The target was a putative toxin from Pseudomonadota, possibly a single domain of it.

Target sequence: MREFPEPARQDAGYQLDKVQRGQQPDDFKPMPDIGKGVEEIRVWDDSGTYRVVYTARLADAVYVLHAFQKKTQATSQRDIDLARIRYMELMRGAK

Starting nanobody, numbered sequentially along the chain: QVQLQESGGGLVQPGGSLTLSCAASGYTFSTYFMGWFRQAPGKENEGVAAISRSGGLTTYADSVKGRFTISRDNAKDTVYLRMNSLKPEDTAIYYCASQRYSGGLSPNYDYWGQGTQVTVSS

Co-folded model of the target and the binder:
């Protein structure tokens, strides 16, 4: 998320803070292909559209798995694979 | 007290044009995302067009691409929907909507106008 424009980072932070308080983001999509409890927040900006893939499955925090600018209408397989790798790493560490 | 007031709806023949306006008050308009939504009888509310805070990003439903244009004038606190080549299936109540931290065509916006009727019929 450090590479997002500042307004998009602020908007993403607002949505993640809602999730940490037990609320739903304003615009999100479940991502079951990555893992159980994984969701994608959709963030609009004047410069383009951005995505934040996260999980709140672990009770102690919201974990951001991947954040990127969307170049096409569909989330690329590369971004899905990266988020999946990080999900699996997180789940191994949560044992 | 956020208020959104649509205007410009009416009866038009197929192939005709209308421009909808939505005047906003009670908040800092330029910091909000804006969208146009519509609901036909017996159908769910659907996103039509959306525009980012400064107008740098727009998106449209596939059913209206090339026919409808969303724009905004932040100096007048107004968002517009220019509708060309209107079809009977465009008949609906059109709503403008406003959201602070998110945009797009999902209908979960924070603030909504009361709607304006557009009827496309012979």
């Amino acid at each position: 998320m450090r590479e997002f424009p500042e307004p998009a980072r602020q908007d993403a932070g607002y949505q993640l803070d809602k999730v940490q308080r037990g609320q739903q983001p304003d615009d999100f999509k479940p991502m079951p292909d990555i893992g159980k409890g994984v969701e994608e927040i959709r963030v609009w900006d004047d410069s383009g559209t951005y995505r934040v893939v996260y999980t709140a499955r672990l009770a102690d925090a919201v974990y951001v798995l991947h954040a990127f600018q969307k170049k096409t209408q569909a989330t690329s397989q590369r971004d899905i694979d990266l988020a999946r790798i990080r999900y699996m790493e997180l789940m191994r560490g949560a044992k | 007290q956020v208020q959104l007031q649509e205007s410009g709806g009416g009866l038009v023949q197929p192939g005709g044009s209308l421009t909808l306006s939505c005047a906003a008050s009670g908040y800092t308009f330029s910091t909000y995302f804006m969208g146009w939504f519509r609901q036909a009888p017996g159908k769910e509310n659907e996103g039509v067009a959306a525009i980012s805070r400064s107008g740098g990003l727009t998106t449209y439903a596939d059913s209206v691409k090339g026919r409808f244009t969303i724009s905004r004038d932040n100096a007048k606190d107004t968002v517009y929907l220019r509708m060309n080549s209107l079809k009977p299936e465009d008949t609906a109540i059109y709503y403008c909507a406003s959201q602070r931290y998110s945009g797009g065509l999902s209908p979960n916006y924070d603030y909504w106008g009361q709607g304006t009727q557009v009827t496309v019929s012979s």

All structures and outcomes below were predicted computationally, and none was measured in an experiment.

The first design changed nanobody glycine 104 to tyrosine in CDR3, where the glycine grazed target Trp44. Predicted binding was greatly reduced, and the starting sequence remained the baseline. No reliable complex emerged, possibly because the loop needed glycine's small size or flexibility.

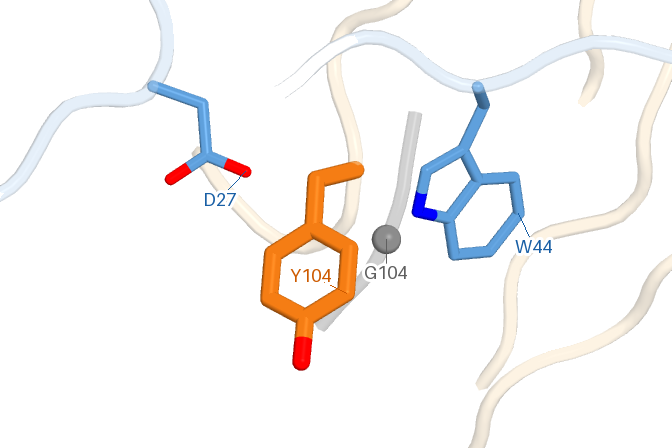
Glycine 104 to tyrosine near target Asp27 and Trp44, with the old side chain gray, the new one orange and target residues blue. Here and below, any dashes link polar atoms that lie close in one sampled model; some don't hold up in repeat predictions, and the text doesn't count them.

Changing alanine 50 to threonine altered a CDR2 residue that lay against target Trp44. This was predicted to improve binding and became the baseline. Thr50 made no consistent contact with the target, so the contacts did not explain the gain.

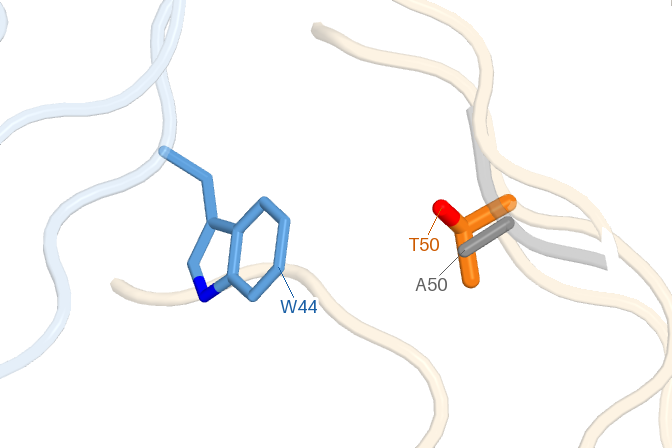
Alanine 50 to threonine beside target Trp44.

The next design combined serine 52 to lysine with serine 102 to alanine. Ser52 in CDR2 had nestled against target Asp46 and hydrogen-bonded to it, while Ser102 in CDR3 touched target Asp26. The pair was predicted to impair binding severely and was dropped. The nanobody could not be placed reliably; lysine may have crowded Asp46, but neither change was tested alone.

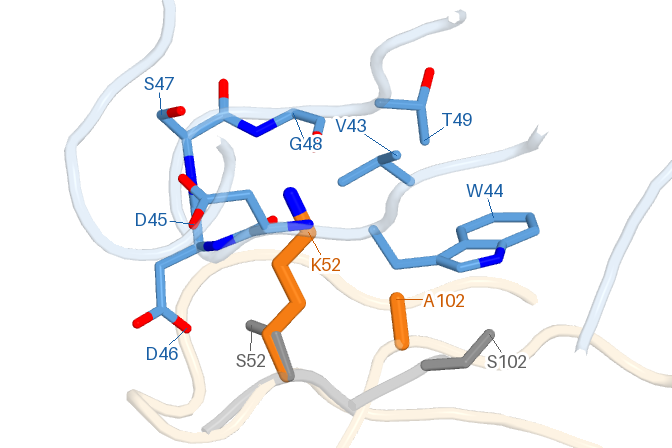
Serine 52 to lysine and serine 102 to alanine, overlaid on the baseline pose near target Val43 to Thr49.

In CDR2, serine 54 to lysine replaced a residue that hydrogen-bonded to target Asp46 through both backbone and side chain. Predicted binding was improved, and the change joined the baseline. Lys54 kept the backbone bond and rested against Asp46, while nanobody Gly55 gained a backbone bond to that aspartate and Arg53 lost one. Positive charge probably suited this acidic loop, although no salt bridge appeared.

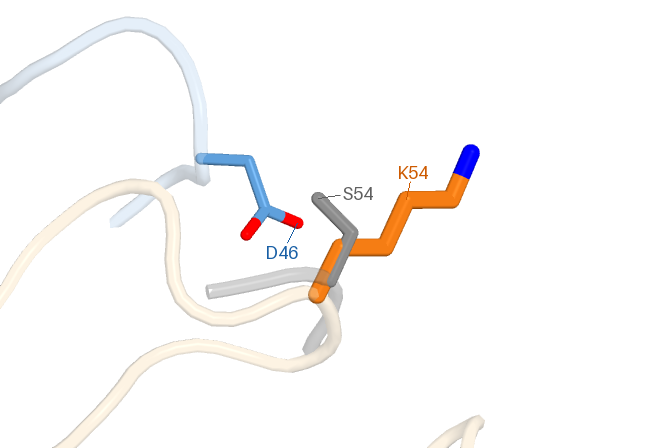
Serine 54 to lysine beside target Asp46.

Glycine 104 to tyrosine was then tried on the updated baseline, where Gly104 brushed target Asp27 and Trp44. The design was predicted to bind far worse and was discarded. Tyr104 pressed against both residues, and nanobody Tyr101 and Ser102 gained contacts with target Asp11. However, Tyr101 lost its backbone bond to target Gln15, and Ser102 and Asn108 lost their contacts with Asp26, suggesting that the bulky ring displaced CDR3.

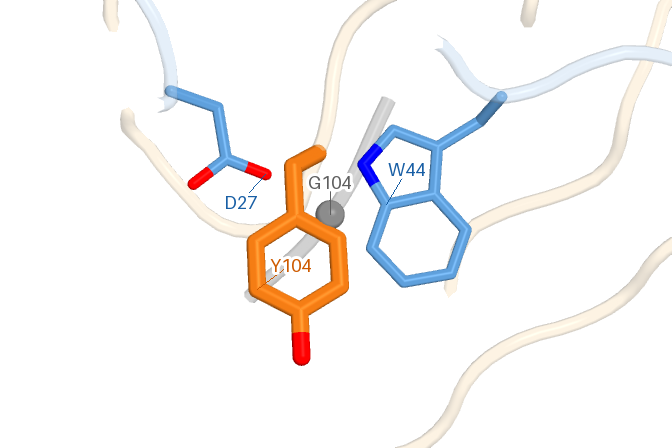
Glycine 104 to tyrosine with target Asp27 and Trp44.

Another CDR3 design changed tyrosine 101 to aspartate. The tyrosine had lain against target Tyr14, with its backbone hydrogen-bonded to Gln15 in the same helix. Predicted binding fell sharply, and Tyr101 was retained. No credible binding arrangement was found, plausibly because aspartate offered little nonpolar surface and brought negative charge near target Asp11.

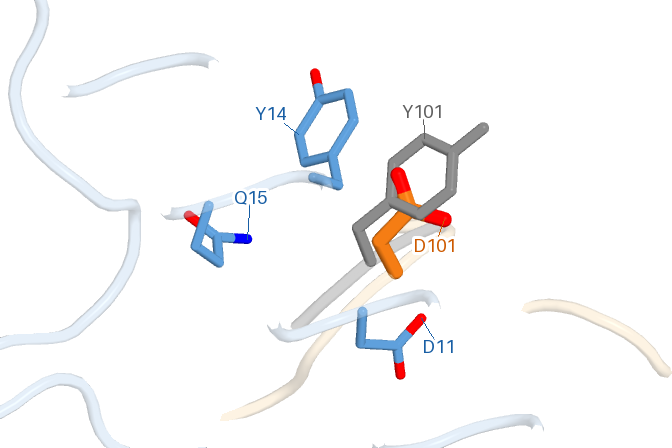
Tyrosine 101 to aspartate, overlaid on the baseline pose near target Asp11, Tyr14 and Gln15.

Glycine 56 to lysine added a side chain to a CDR2 residue whose backbone hydrogen-bonded to target Asp46. Predicted binding was essentially unchanged, so the baseline stood. Lys56 preserved the bond and also touched Asp46, suggesting that the backbone supplied the useful interaction.

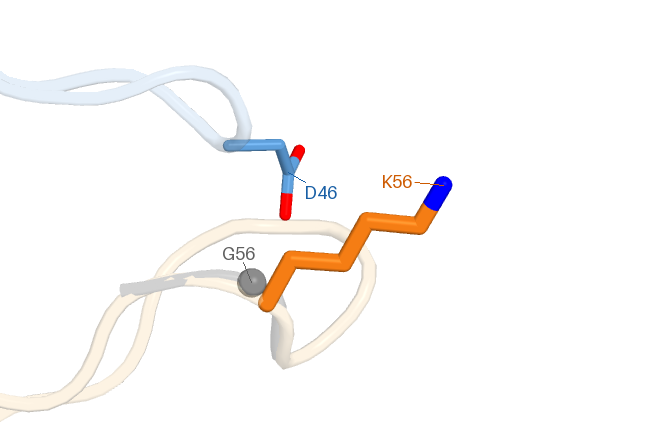
Glycine 56 to lysine beside target Asp46.

Proline 107 to isoleucine changed a CDR3 residue with no lasting target contact. The design was predicted to bind about as well as the baseline and was not adopted. Ile107 lay against target Asp26 and Asp27, and nanobody Gln99 gained a hydrogen bond to Asp26. The loss of the bonds from Tyr101 to target Gln15 and from Asn108 to the Asp26 backbone may have offset these gains.

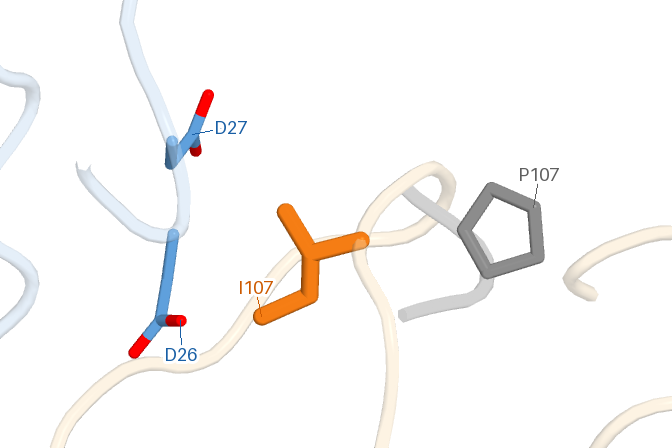
Proline 107 to isoleucine near target Asp26 and Asp27.

Serine 52 to alanine removed the hydroxyl from a residue that touched and hydrogen-bonded to target Asp46. This had little effect on predicted binding, and serine stayed. Ala52 still fitted against Asp46, so the hydrogen bond appeared dispensable.

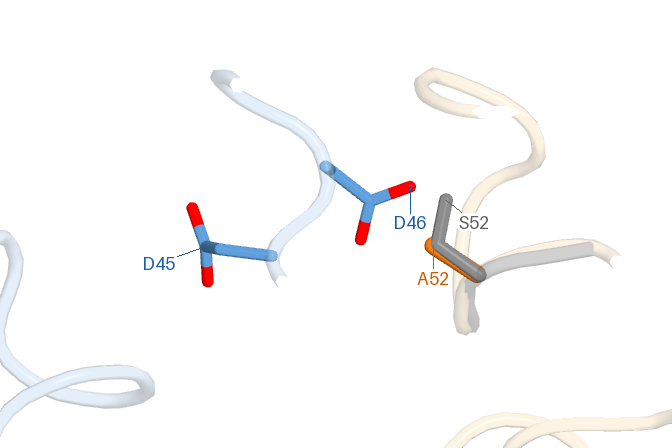
Serine 52 to alanine near target Asp45 and Asp46.

Serine 52 to asparagine placed a larger polar group at the same contact with target Asp46. Predicted binding was much reduced, and the change was rejected. No dependable complex formed in the prediction. Since asparagine can also donate hydrogen bonds, its size was the likelier problem.

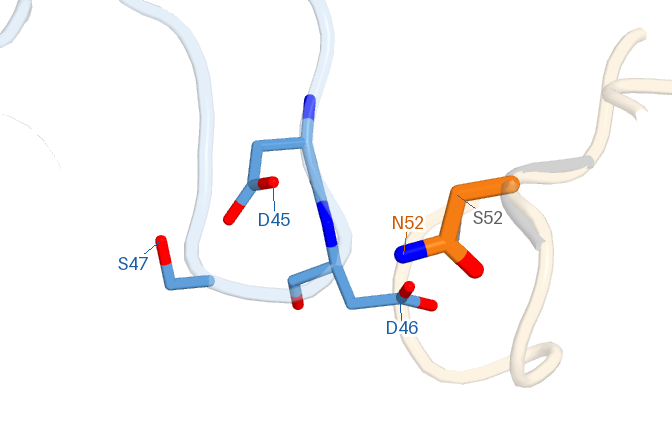
Serine 52 to asparagine, overlaid on the baseline pose near target Asp45, Asp46 and Ser47.

Serine 52 to arginine introduced a long, positive side chain where serine met target Asp46. It was predicted to impair binding strongly and was not kept. The nanobody's placement was again uncertain, consistent with a space too tight for larger residues, even those of complementary charge.

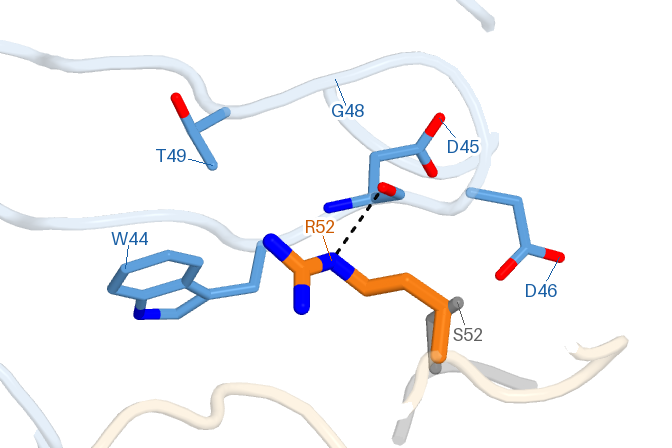
Serine 52 to arginine near target Trp44, Asp45, Asp46, Gly48 and Thr49.

Glutamine 99 to arginine and tyrosine 101 to arginine were made together in CDR3. Gln99 had only skimmed target Asp26, while Tyr101 contacted target Tyr14 and Gln15. The design was predicted to bind better and became the baseline. Arg99 formed a salt bridge with Asp26, and Arg101 lay along target Asp11 and Tyr14, forming a salt bridge with Asp11. Nanobody Ser102 left Asp26, settled against target Trp44, and hydrogen-bonded to the Trp44 backbone and, through its own backbone, to Asp11. Charge pairing and this rearrangement may both have helped, but neither arginine could be credited alone.

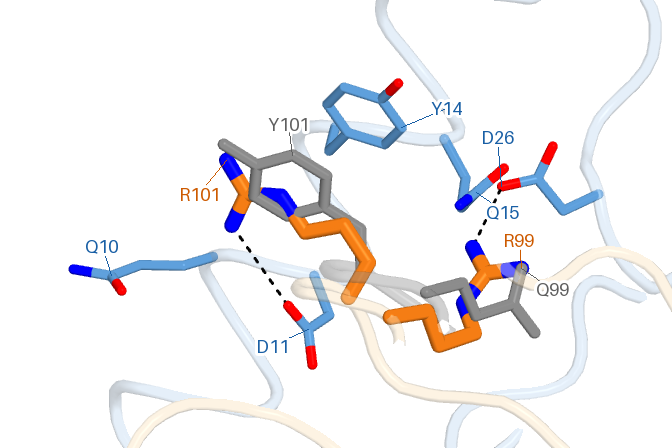
Glutamine 99 to arginine and tyrosine 101 to arginine with target Asp11, Tyr14, Gln15 and Asp26.

Serine 52 to glycine was paired with serine 102 to glutamine, replacing the residues that bonded to target Asp46 and to Asp11 and Trp44, respectively. Predicted binding was far poorer, and both serines were retained. The prediction gave no trustworthy complex. Glycine may have loosened CDR2, or glutamine may have crowded Trp44; their effects were not separated.

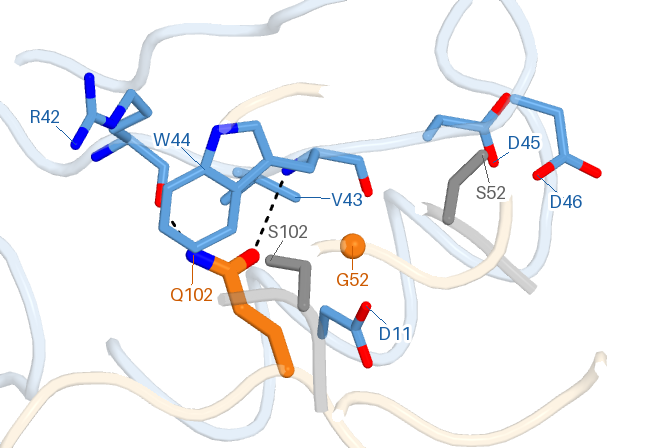
Serine 52 to glycine and serine 102 to glutamine near target Asp11, Trp44 and Asp46.

Asparagine 108 to serine shortened a CDR3 residue that hydrogen-bonded to target Asp27 and the Asp26 backbone. This was predicted to impair binding substantially, and the baseline held. Ser108 made only glancing contact with Asp26, although nanobody Ser102 gained packing against target Asp11. Serine was probably too short to reproduce the amide's bonds.

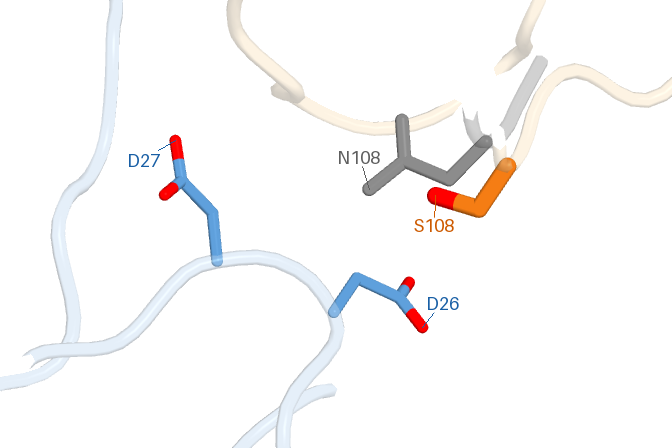
Asparagine 108 to serine near target Asp26 and Asp27.

Phenylalanine 33 to isoleucine was combined with glycine 56 to glutamine. Phe33 in CDR1 had rested on target Trp44, and the Gly56 backbone bonded to target Asp46. The design was predicted to bind much worse and was set aside. Ile33 scarcely reached Trp44 or target Asp11, while Gln56 kept its bond and touched Asp46. Nanobody Arg101 gained a bond to target Gln10 and Ser102 gained contacts with Asp11 and Gln15, but Asn108 lost its bonds to Asp26 and Asp27. Because position 56 had tolerated lysine, loss of the aromatic ring was the likelier cause, though it was not isolated.

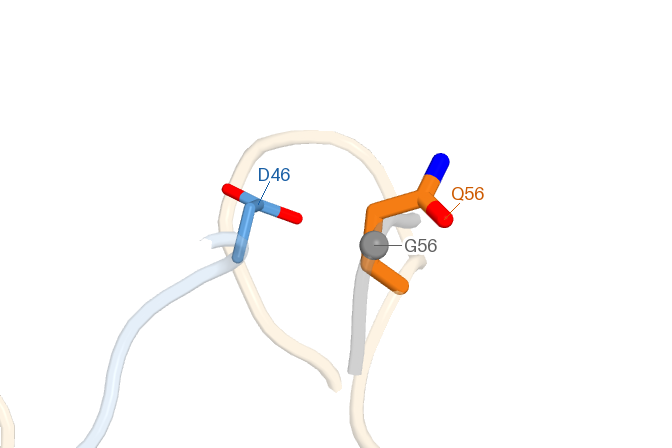
Glycine 56 to glutamine beside target Asp46.

Arginine 101 to valine replaced a residue that lay along target Asp11 and Tyr14 and formed a salt bridge with Asp11. Predicted binding was about the same, and arginine stayed. Val101 kept the packing without the salt bridge, suggesting that positive charge was optional here.

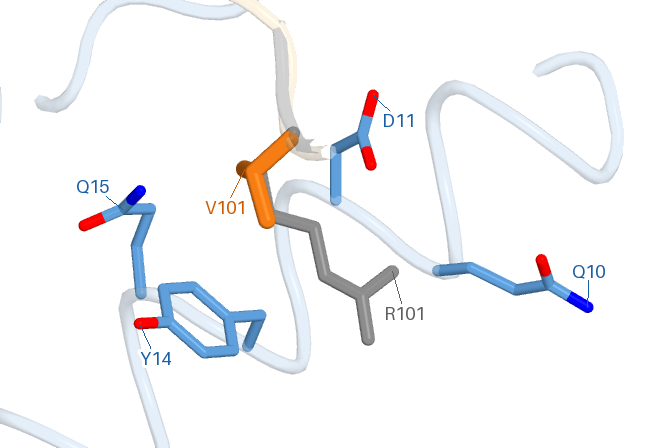
Arginine 101 to valine near target Gln10, Asp11, Tyr14 and Gln15.

The best design carried alanine 50 to threonine, serine 54 to lysine, glutamine 99 to arginine and tyrosine 101 to arginine. It was predicted to bind far better than the starting nanobody, with a confidently modelled interface.

Final sequence: QVQLQESGGGLVQPGGSLTLSCAASGYTFSTYFMGWFRQAPGKENEGVATISRKGGLTTYADSVKGRFTISRDNAKDTVYLRMNSLKPEDTAIYYCASRRRSGGLSPNYDYWGQGTQVTVSS

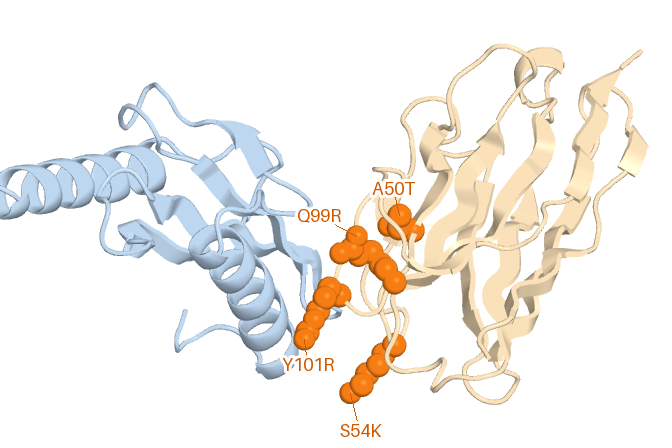
The final complex, with the target pale blue, the nanobody pale orange and side chains differing from the start as orange spheres.

Overall, the predictions favored a binder that covered target Trp44 and met the surrounding aspartates with hydrogen-bond donors and positive charge. Nanobody Phe33, Leu57 and Ser102 lay against Trp44, and threonine was preferred to alanine at position 50. Target Asp46 was held by the backbone of nanobody residues 54 to 56, with lysine favored at 54 and a small serine or alanine at 52. At target Asp11, nanobody Arg53 supplied a salt bridge, while position 101 accepted arginine or valine against Asp11 and Tyr14. Target Asp26 and Asp27 were engaged by nanobody Arg99, Ser106 and the amide of Asn108. The predictions argued against larger residues at 52, tyrosine in place of Gly104, aspartate at 101, a shorter side chain at 108 and, less certainly, removal of the ring at 33.